Student: The target is the endoribonuclease YbeY from Rhizobiales bacterium UBA3134, possibly just one domain of it.

Target sequence: MKPRPRRRPAGLQVEIMIDASGWGGLDDIEGLVEGAARAALHACGRPDTGEISVLLTDDQRLRALNLRYRNKDASTNVLSFAAATLPAAQTASQGVCGDIALAFGTIASEAAGEDKAIADHLRHLVIHGTLHLAGYDHENAADADAMEAIEITALASLGIANPYLVSHSESEA

Starting minibinder, 76 residues: EPLLKRARHGDYAFRIFRLSDERDERGRRDFEVLAAPRRRPGSRRKRRIAISIKVTRRSAEEALRAAIEELARRRR

Backbone model:
Amino acid sequence: MKPRPRRRPAGLQVEIMIDASGWGGLDDIEGLVEGAARAALHACGRPDTGEISVLLTDDQRLRALNLRYRNKDASTNVLSFAAATLPAAQTASQGVCGDIALAFGTIASEAAGEDKAIADHLRHLVIHGTLHLAGYDHENAADADAMEAIEITALASLGIANPYLVSHSESEA
Amino acid sequence: EPLLKRARHGDYAFRIFRLSDERDERGRRDFEVLAAPRRRPGSRRKRRIAISIKVTRRSAEEALRAAIEELARRRR
Repeated sequence: MKPRPRRRPAGLQVEIMIDASGWGGLDDIEGLVEGAARAALHACGRPDTGEISVLLTDDQRLRALNLRYRNKDASTNVLSFAAATLPAAQTASQGVCGDIALAFGTIASEAAGEDKAIADHLRHLVIHGTLHLAGYDHENAADADAMEAIEITALASLGIANPYLVSHSESEA
Repeated sequence: EPLLKRARHGDYAFRIFRLSDERDERGRRDFEVLAAPRRRPGSRRKRRIAISIKVTRRSAEEALRAAIEELARRRR
């Protein structure tokens, strides 16, 4: 009898909640989101484990969260929230834990303005938010360069072109 | 209390948002609770819009309980 499992499940749990109707136009949104989160973890060398909750929401909710959480009353496309009650869950050996919230209207507008598919832009922003949960930031040029390199690697593994090659960093708006 | 708290109860997953820092004269805060059916492992069909329940309660736990009761009323 073989006691070992055939292949250990990745262990990453991605739980998705949708509270805005615009997201209904994307096929296999759960596969898009989960695949992007896994790609981010693989690209930064973290274990493919942990628990990420994703809220697919609207611009109004993210603006409200941005105000309360970041003290900024402005639109944003993605916010990440580290799990505050998991003292040992943030170690590299345990993957990441936290929440990501994404604003449909802002993401759709950015994708249209950059002439890219919403699904590709969504996956880029999920990668971005997952890297924030993993402890990356872009508060200075060196940190931004390191984070962008990981994003490019993760996007390439999904067949998505490097968004930084055209010199319009993220968005002109 | 964190600004966002997760919970599970029965077939539902919950997200509890604490919308205010200060308490009212009865010691309560504003919360919004989003509720949606939990996705079973391997399922591909859980794209329902979450139900939003806004309540004023003394804690995230009380806000969650109110949301659970509301879901039970809707399913009866």

What is the site like?

Tutor: It spans target strands carrying E15, M17, E51 and L55, a helix bearing R61, L65, R68 and Y69, and nearby loops. Every structure and outcome here comes from computation, not from measurement.

Student: Binder loop residue L3 rests against target R68 and Y69. Does L3A make this a weaker binder?

Tutor: Yes, it is predicted to be weaker, so we keep the starting design. The variant cannot be placed reliably; alanine is probably too short to cover those side chains.

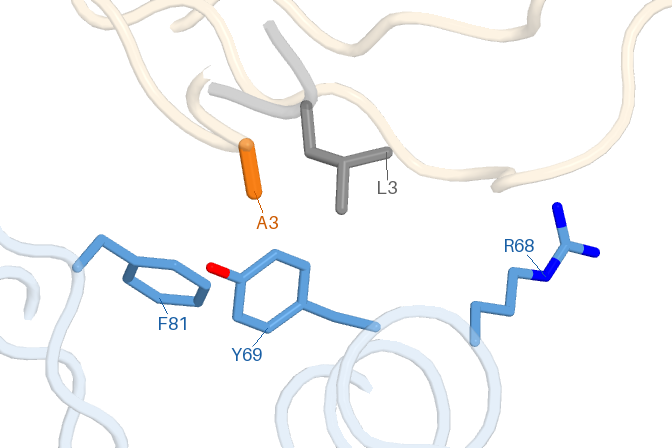
L3A near target R68, Y69 and F81, with the old side chain gray, the new one orange and target residues blue. In every panel, a dashed line is a polar contact in that particular model; the text counts only contacts that most of the models share.

Student: R6, in the binder's first strand, hydrogen-bonds to target S53. True or false: R6Y strengthens binding.

Tutor: False; predicted binding is essentially unchanged, and R6 stays. Tyrosine lies against target E15 and S53, while binder L4 reaches target F81 and binder R15 reaches target L55. The added packing may offset the lost hydrogen bond.

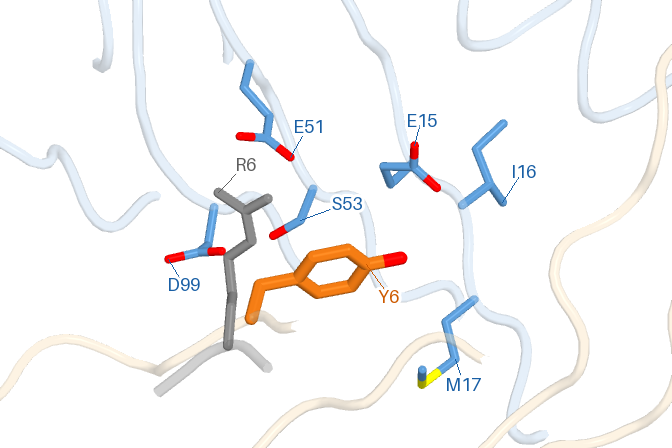
R6Y among target E15, M17, E51, S53 and D99.

Student: R8, on the same strand, forms salt bridges with target E15 and E51. Would you expect R8M to destabilise the complex?

Tutor: Yes, the modelled complex is likely destabilised. Its arrangement is uncertain, but neutral methionine presumably cannot replace a positive charge beside these glutamates.

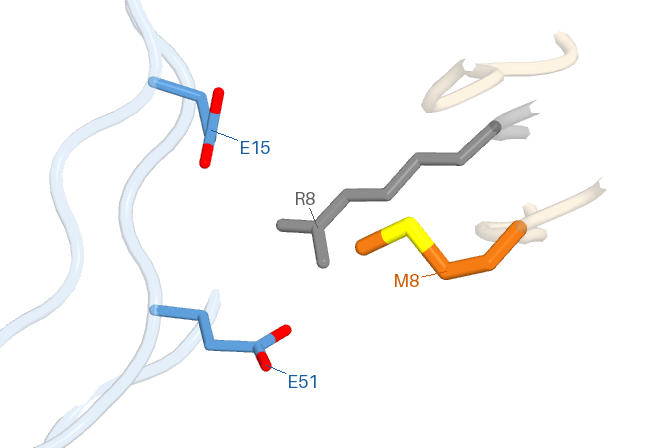
R8M beside target E15 and E51.

Student: Binder loop residue R47 hydrogen-bonds to the backbone of target L26. What's the verdict on R47P?

Tutor: Favourable: predicted binding improves, making this the best design so far. Proline meets target I18 and I29, and binder L4 gains contact with target F81. The compact ring may suit these nonpolar neighbours while stiffening the loop.

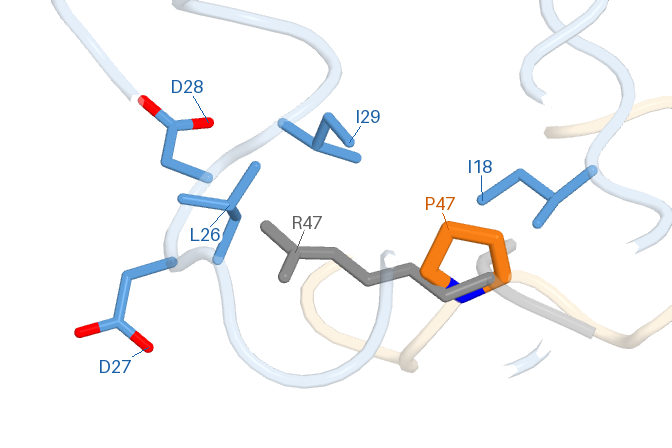
R47P with target I18 and L26 through I29.

Student: D21, in a binder loop, makes a salt bridge with target R68. Before I put D21Y on the order sheet, does it hurt binding?

Tutor: Yes, predicted binding suffers greatly. No dependable binding geometry emerges, but losing the negative charge opposite that arginine is a plausible cause.

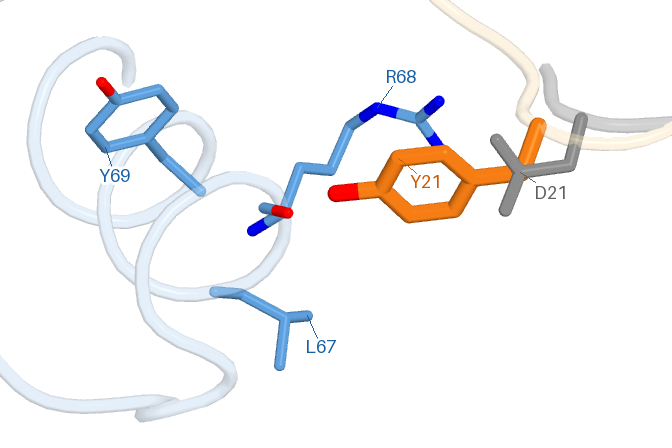
D21Y overlaid on the earlier design's pose, near target L67, R68 and Y69.

Student: Binder loop residue I49 touches target D19. Does I49S weaken binding?

Tutor: Yes, the prediction is weaker binding, with the binder's placement unresolved. Small, polar serine may offer too little packing surface.

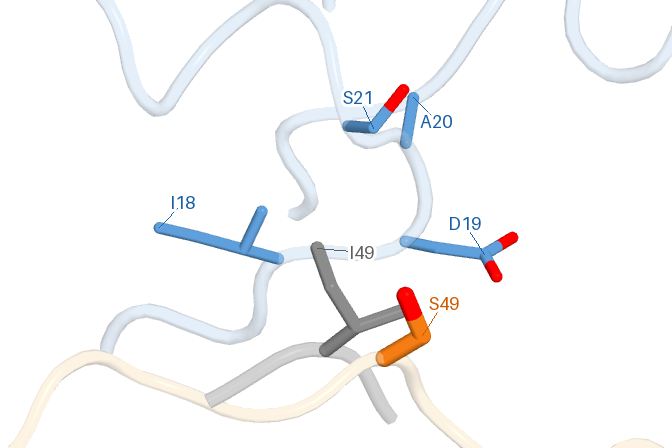
I49S alongside target I18, D19, A20 and S21.

Student: K5, in the binder's first strand, has no consistent target contact. True or false: K5Y strengthens binding.

Tutor: True, predicted binding improves greatly, and K5Y joins R47P in the best design so far. Tyrosine settles against target loop residues A84 and L86. Binder R6 gains backbone hydrogen bonds with both, and binder P2 touches target A84. The ring probably helps hold that nonpolar loop where the backbones can pair.

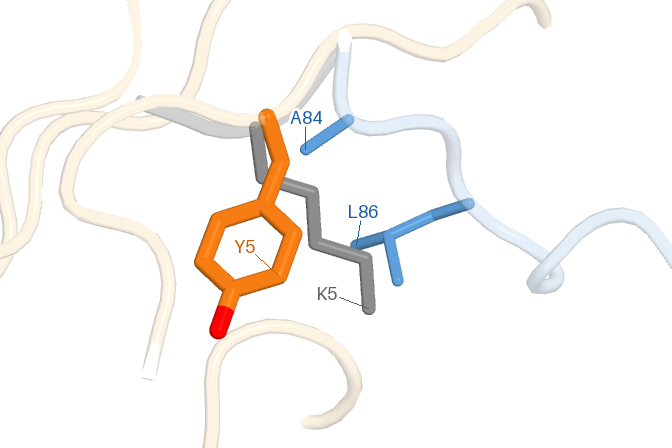
K5Y next to target A84 and L86.

Student: Binder Y5 now contacts that loop, while L34, in the binder's third strand, touches target M17 and D19. Would you expect Y5F/L34P to destabilise the complex?

Tutor: Yes, the prediction is severe destabilisation, without a trustworthy pose. Proline could disrupt the strand's hydrogen bonding, but tyrosine's hydroxyl disappears too, so neither mutation can be singled out.

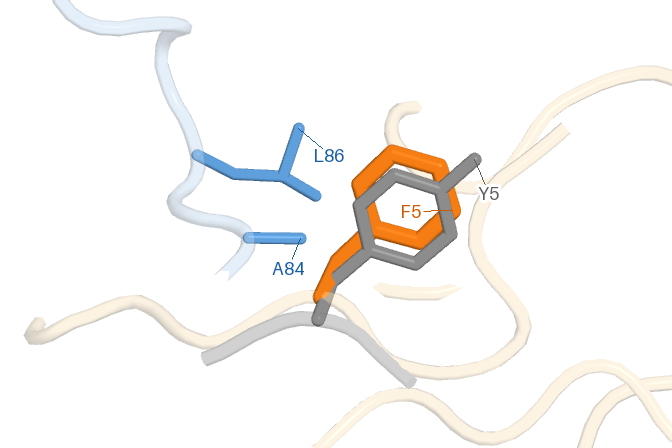
Y5F, with the variant overlaid on the earlier design's pose, near target A84 and L86.

Student: Back to binder D21 and its salt bridge with target R68: what's the verdict on D21W?

Tutor: Unfavourable, with far weaker predicted binding. Tryptophan only grazes target R68. Both aromatic replacements fare badly, suggesting that bulk cannot substitute for charge here.

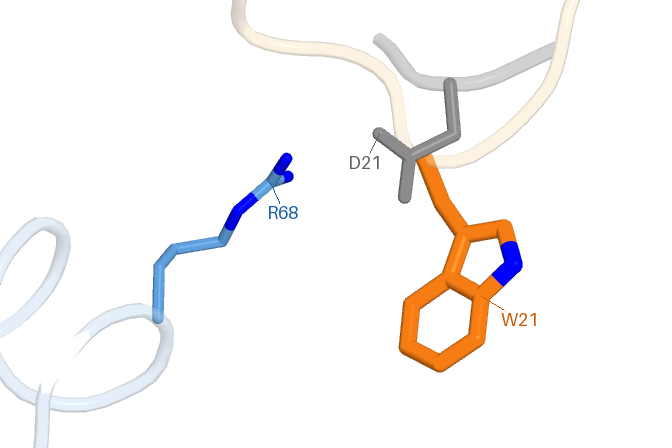
D21W beside target R68.

Student: Binder L3 contacts target R68 and Y69. A50, in the binder's fourth strand, touches target M17 and pairs backbones with target I18. Before I order L3M/A50N, does it hurt binding?

Tutor: Yes, computed binding suffers badly. Yet those contacts persist, and asparagine also touches target D19. The contacts don't explain the drop, and either mutation could be responsible.

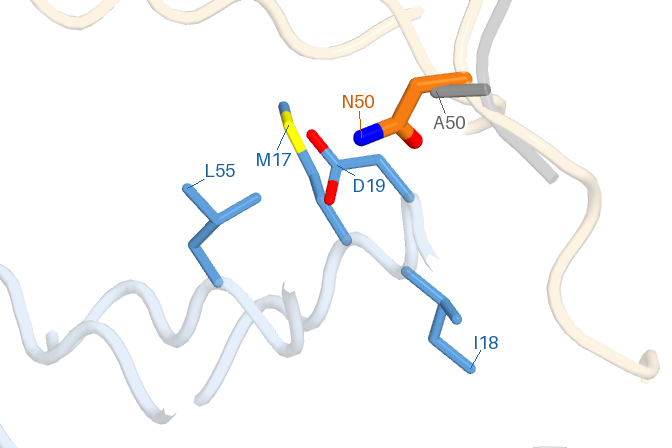
A50N among target M17, I18, D19 and L55.

Student: In the binder's first strand, L4 touches target F81 and D99 and makes a backbone hydrogen bond to target Y69. Binder I49 now touches target I18 and D19. Does L4I/I49V make a weaker binder?

Tutor: No, a stronger one by prediction, and both mutations enter the best design so far. Isoleucine contacts target L65, Y69, F81 and A83 and pairs backbones with A84; valine meets target D19 and S21. Binder R6 gains target A83 but loses a salt bridge to target E51. These beta-branched side chains may fit better, though their contributions cannot be separated.

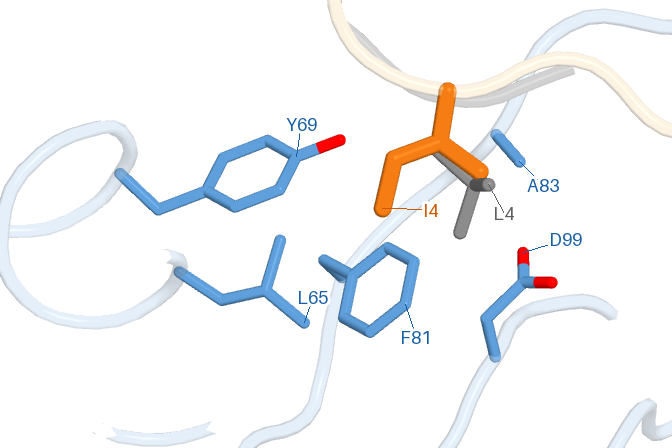
L4I amid target L65, Y69, F81, A83 and D99.

Student: F17, in the binder's second strand, nestles against target L55, R61 and L65. True or false: F17Q strengthens binding.

Tutor: False; predicted binding gets much weaker. Glutamine scarcely reaches target R61 and L65, and binder R15 loses its hydrogen bond to the backbone of target V54. This leucine-lined patch seems to need a large hydrophobic partner.

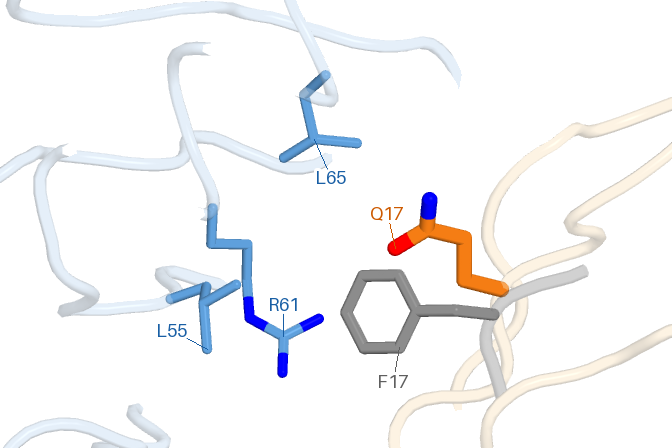
F17Q facing target L55, R61 and L65.

Student: Binder L3 still lies on target R68 and Y69. Would you expect L3D to destabilise the complex?

Tutor: Yes, the complex is predicted to be less stable. Aspartate keeps only target Y69. Binder I4 loses target L65 and A83, while binder R6 trades target A83 for polar bonds with target E51 and S53. Together with L3A, this suggests that nonpolar bulk matters here, even beside an arginine.

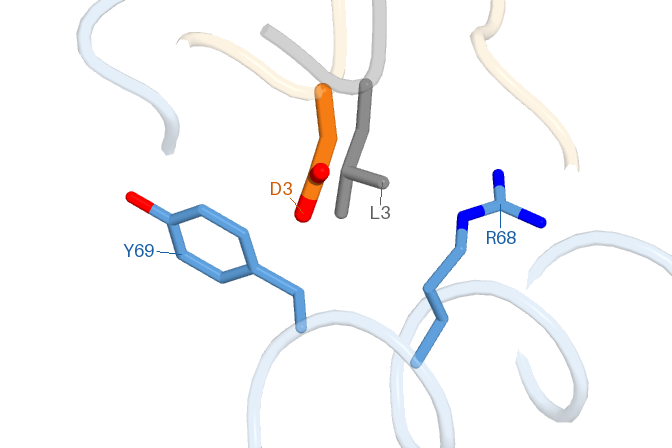
L3D near target R68 and Y69.

Student: R15, in the binder's second strand, touches target M17 and hydrogen-bonds to the backbone of target V54. What's the verdict on R15L?

Tutor: Favourable: modelled binding improves, and this becomes the best design so far. Leucine contacts target M17 and L55, a greasy surface that probably suits it better than arginine. Binder L34 gains target R61, and binder R39 gains target I16 and a salt bridge to E34. Meanwhile, binder I4, F17 and L19 lose contacts with target L65, L55 and R68, respectively.

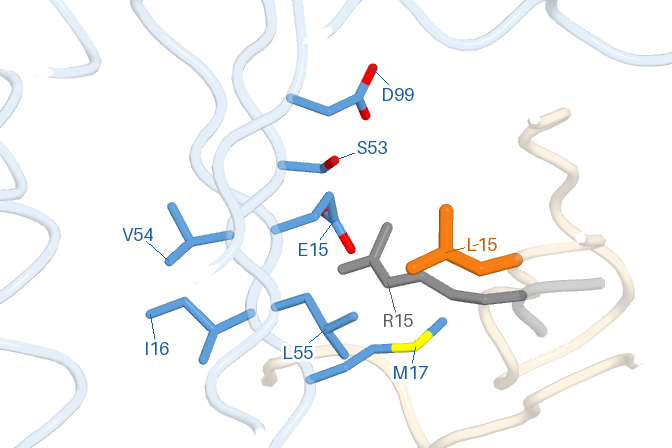
R15L with target E15, M17, S53, V54 and L55.

Student: E61, in the binder's helix, leans on target L86. Before I put E61S on the order sheet, does it hurt binding?

Tutor: Yes, expected binding falls sharply. Serine makes no lasting target contact. Binder R6, F17 and V49 lose target A83, R61 and M17, respectively, although binder L34 gains target L55. Glutamate's longer side chain may help support the target loop.

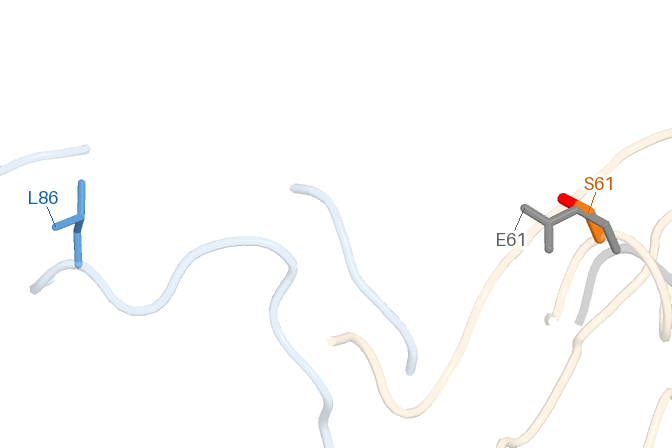
E61S beside target L86.

Student: Binder L34 now sits against target M17 and R61. Does L34V weaken binding?

Tutor: Yes, it is predicted to, so leucine stays. Valine retains only target M17, probably for lack of reach. Binder R39 loses target I16 and E34, and binder P47 loses target I16, though binder A50 regains backbone pairing with target I18.

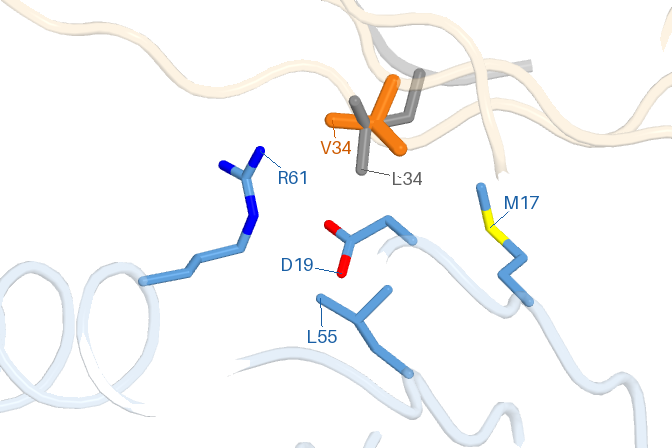
L34V among target M17, D19, L55 and R61.

Student: Which design comes out best overall?

Tutor: The one carrying L4I/K5Y/R15L/R47P/I49V. It is predicted to bind far better than the start, with a confidently modelled interface.

Its sequence: EPLIYRARHGDYAFLIFRLSDERDERGRRDFEVLAAPRRRPGSRRKPRVAISIKVTRRSAEEALRAAIEELARRRR

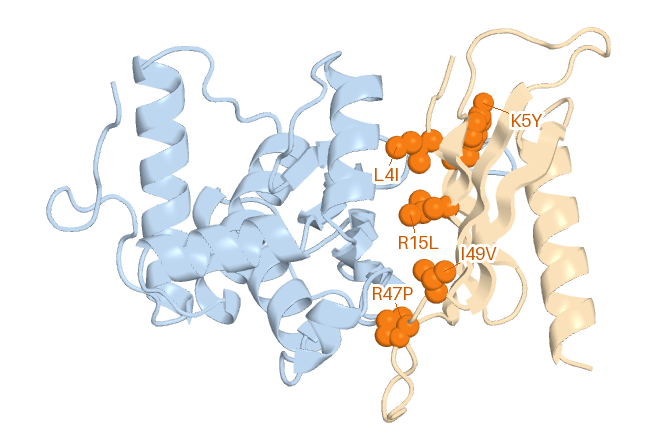
The whole final complex, with the target pale blue, the binder pale orange and side chains that differ from the start as orange spheres.

Student: So what does this target want from a binder?

Tutor: The predictions favour a hydrophobic centre: binder L15 and L34 over target M17, binder F17 against target R61 and L65, and binder L3 against target R68 and Y69.

They also favour packing combined with backbone pairing. Binder I4, aromatic Y5 and R6 line the target's A83–L86 loop, with the long side chain of binder E61 alongside. Compact, nonpolar P47 and V49 on the binder pair backbones with target I18.

Charges are best kept complementary, especially binder R8 with target E15 and E51, and binder D21 with target R68. Binder E32 and R39 also form salt bridges, though no variant tests them.

The predictions argue against neutralising binder R8 or D21, shortening binder L3, L34 or E61, or putting polar residues in place of nonpolar ones at binder positions 3, 17 and 49.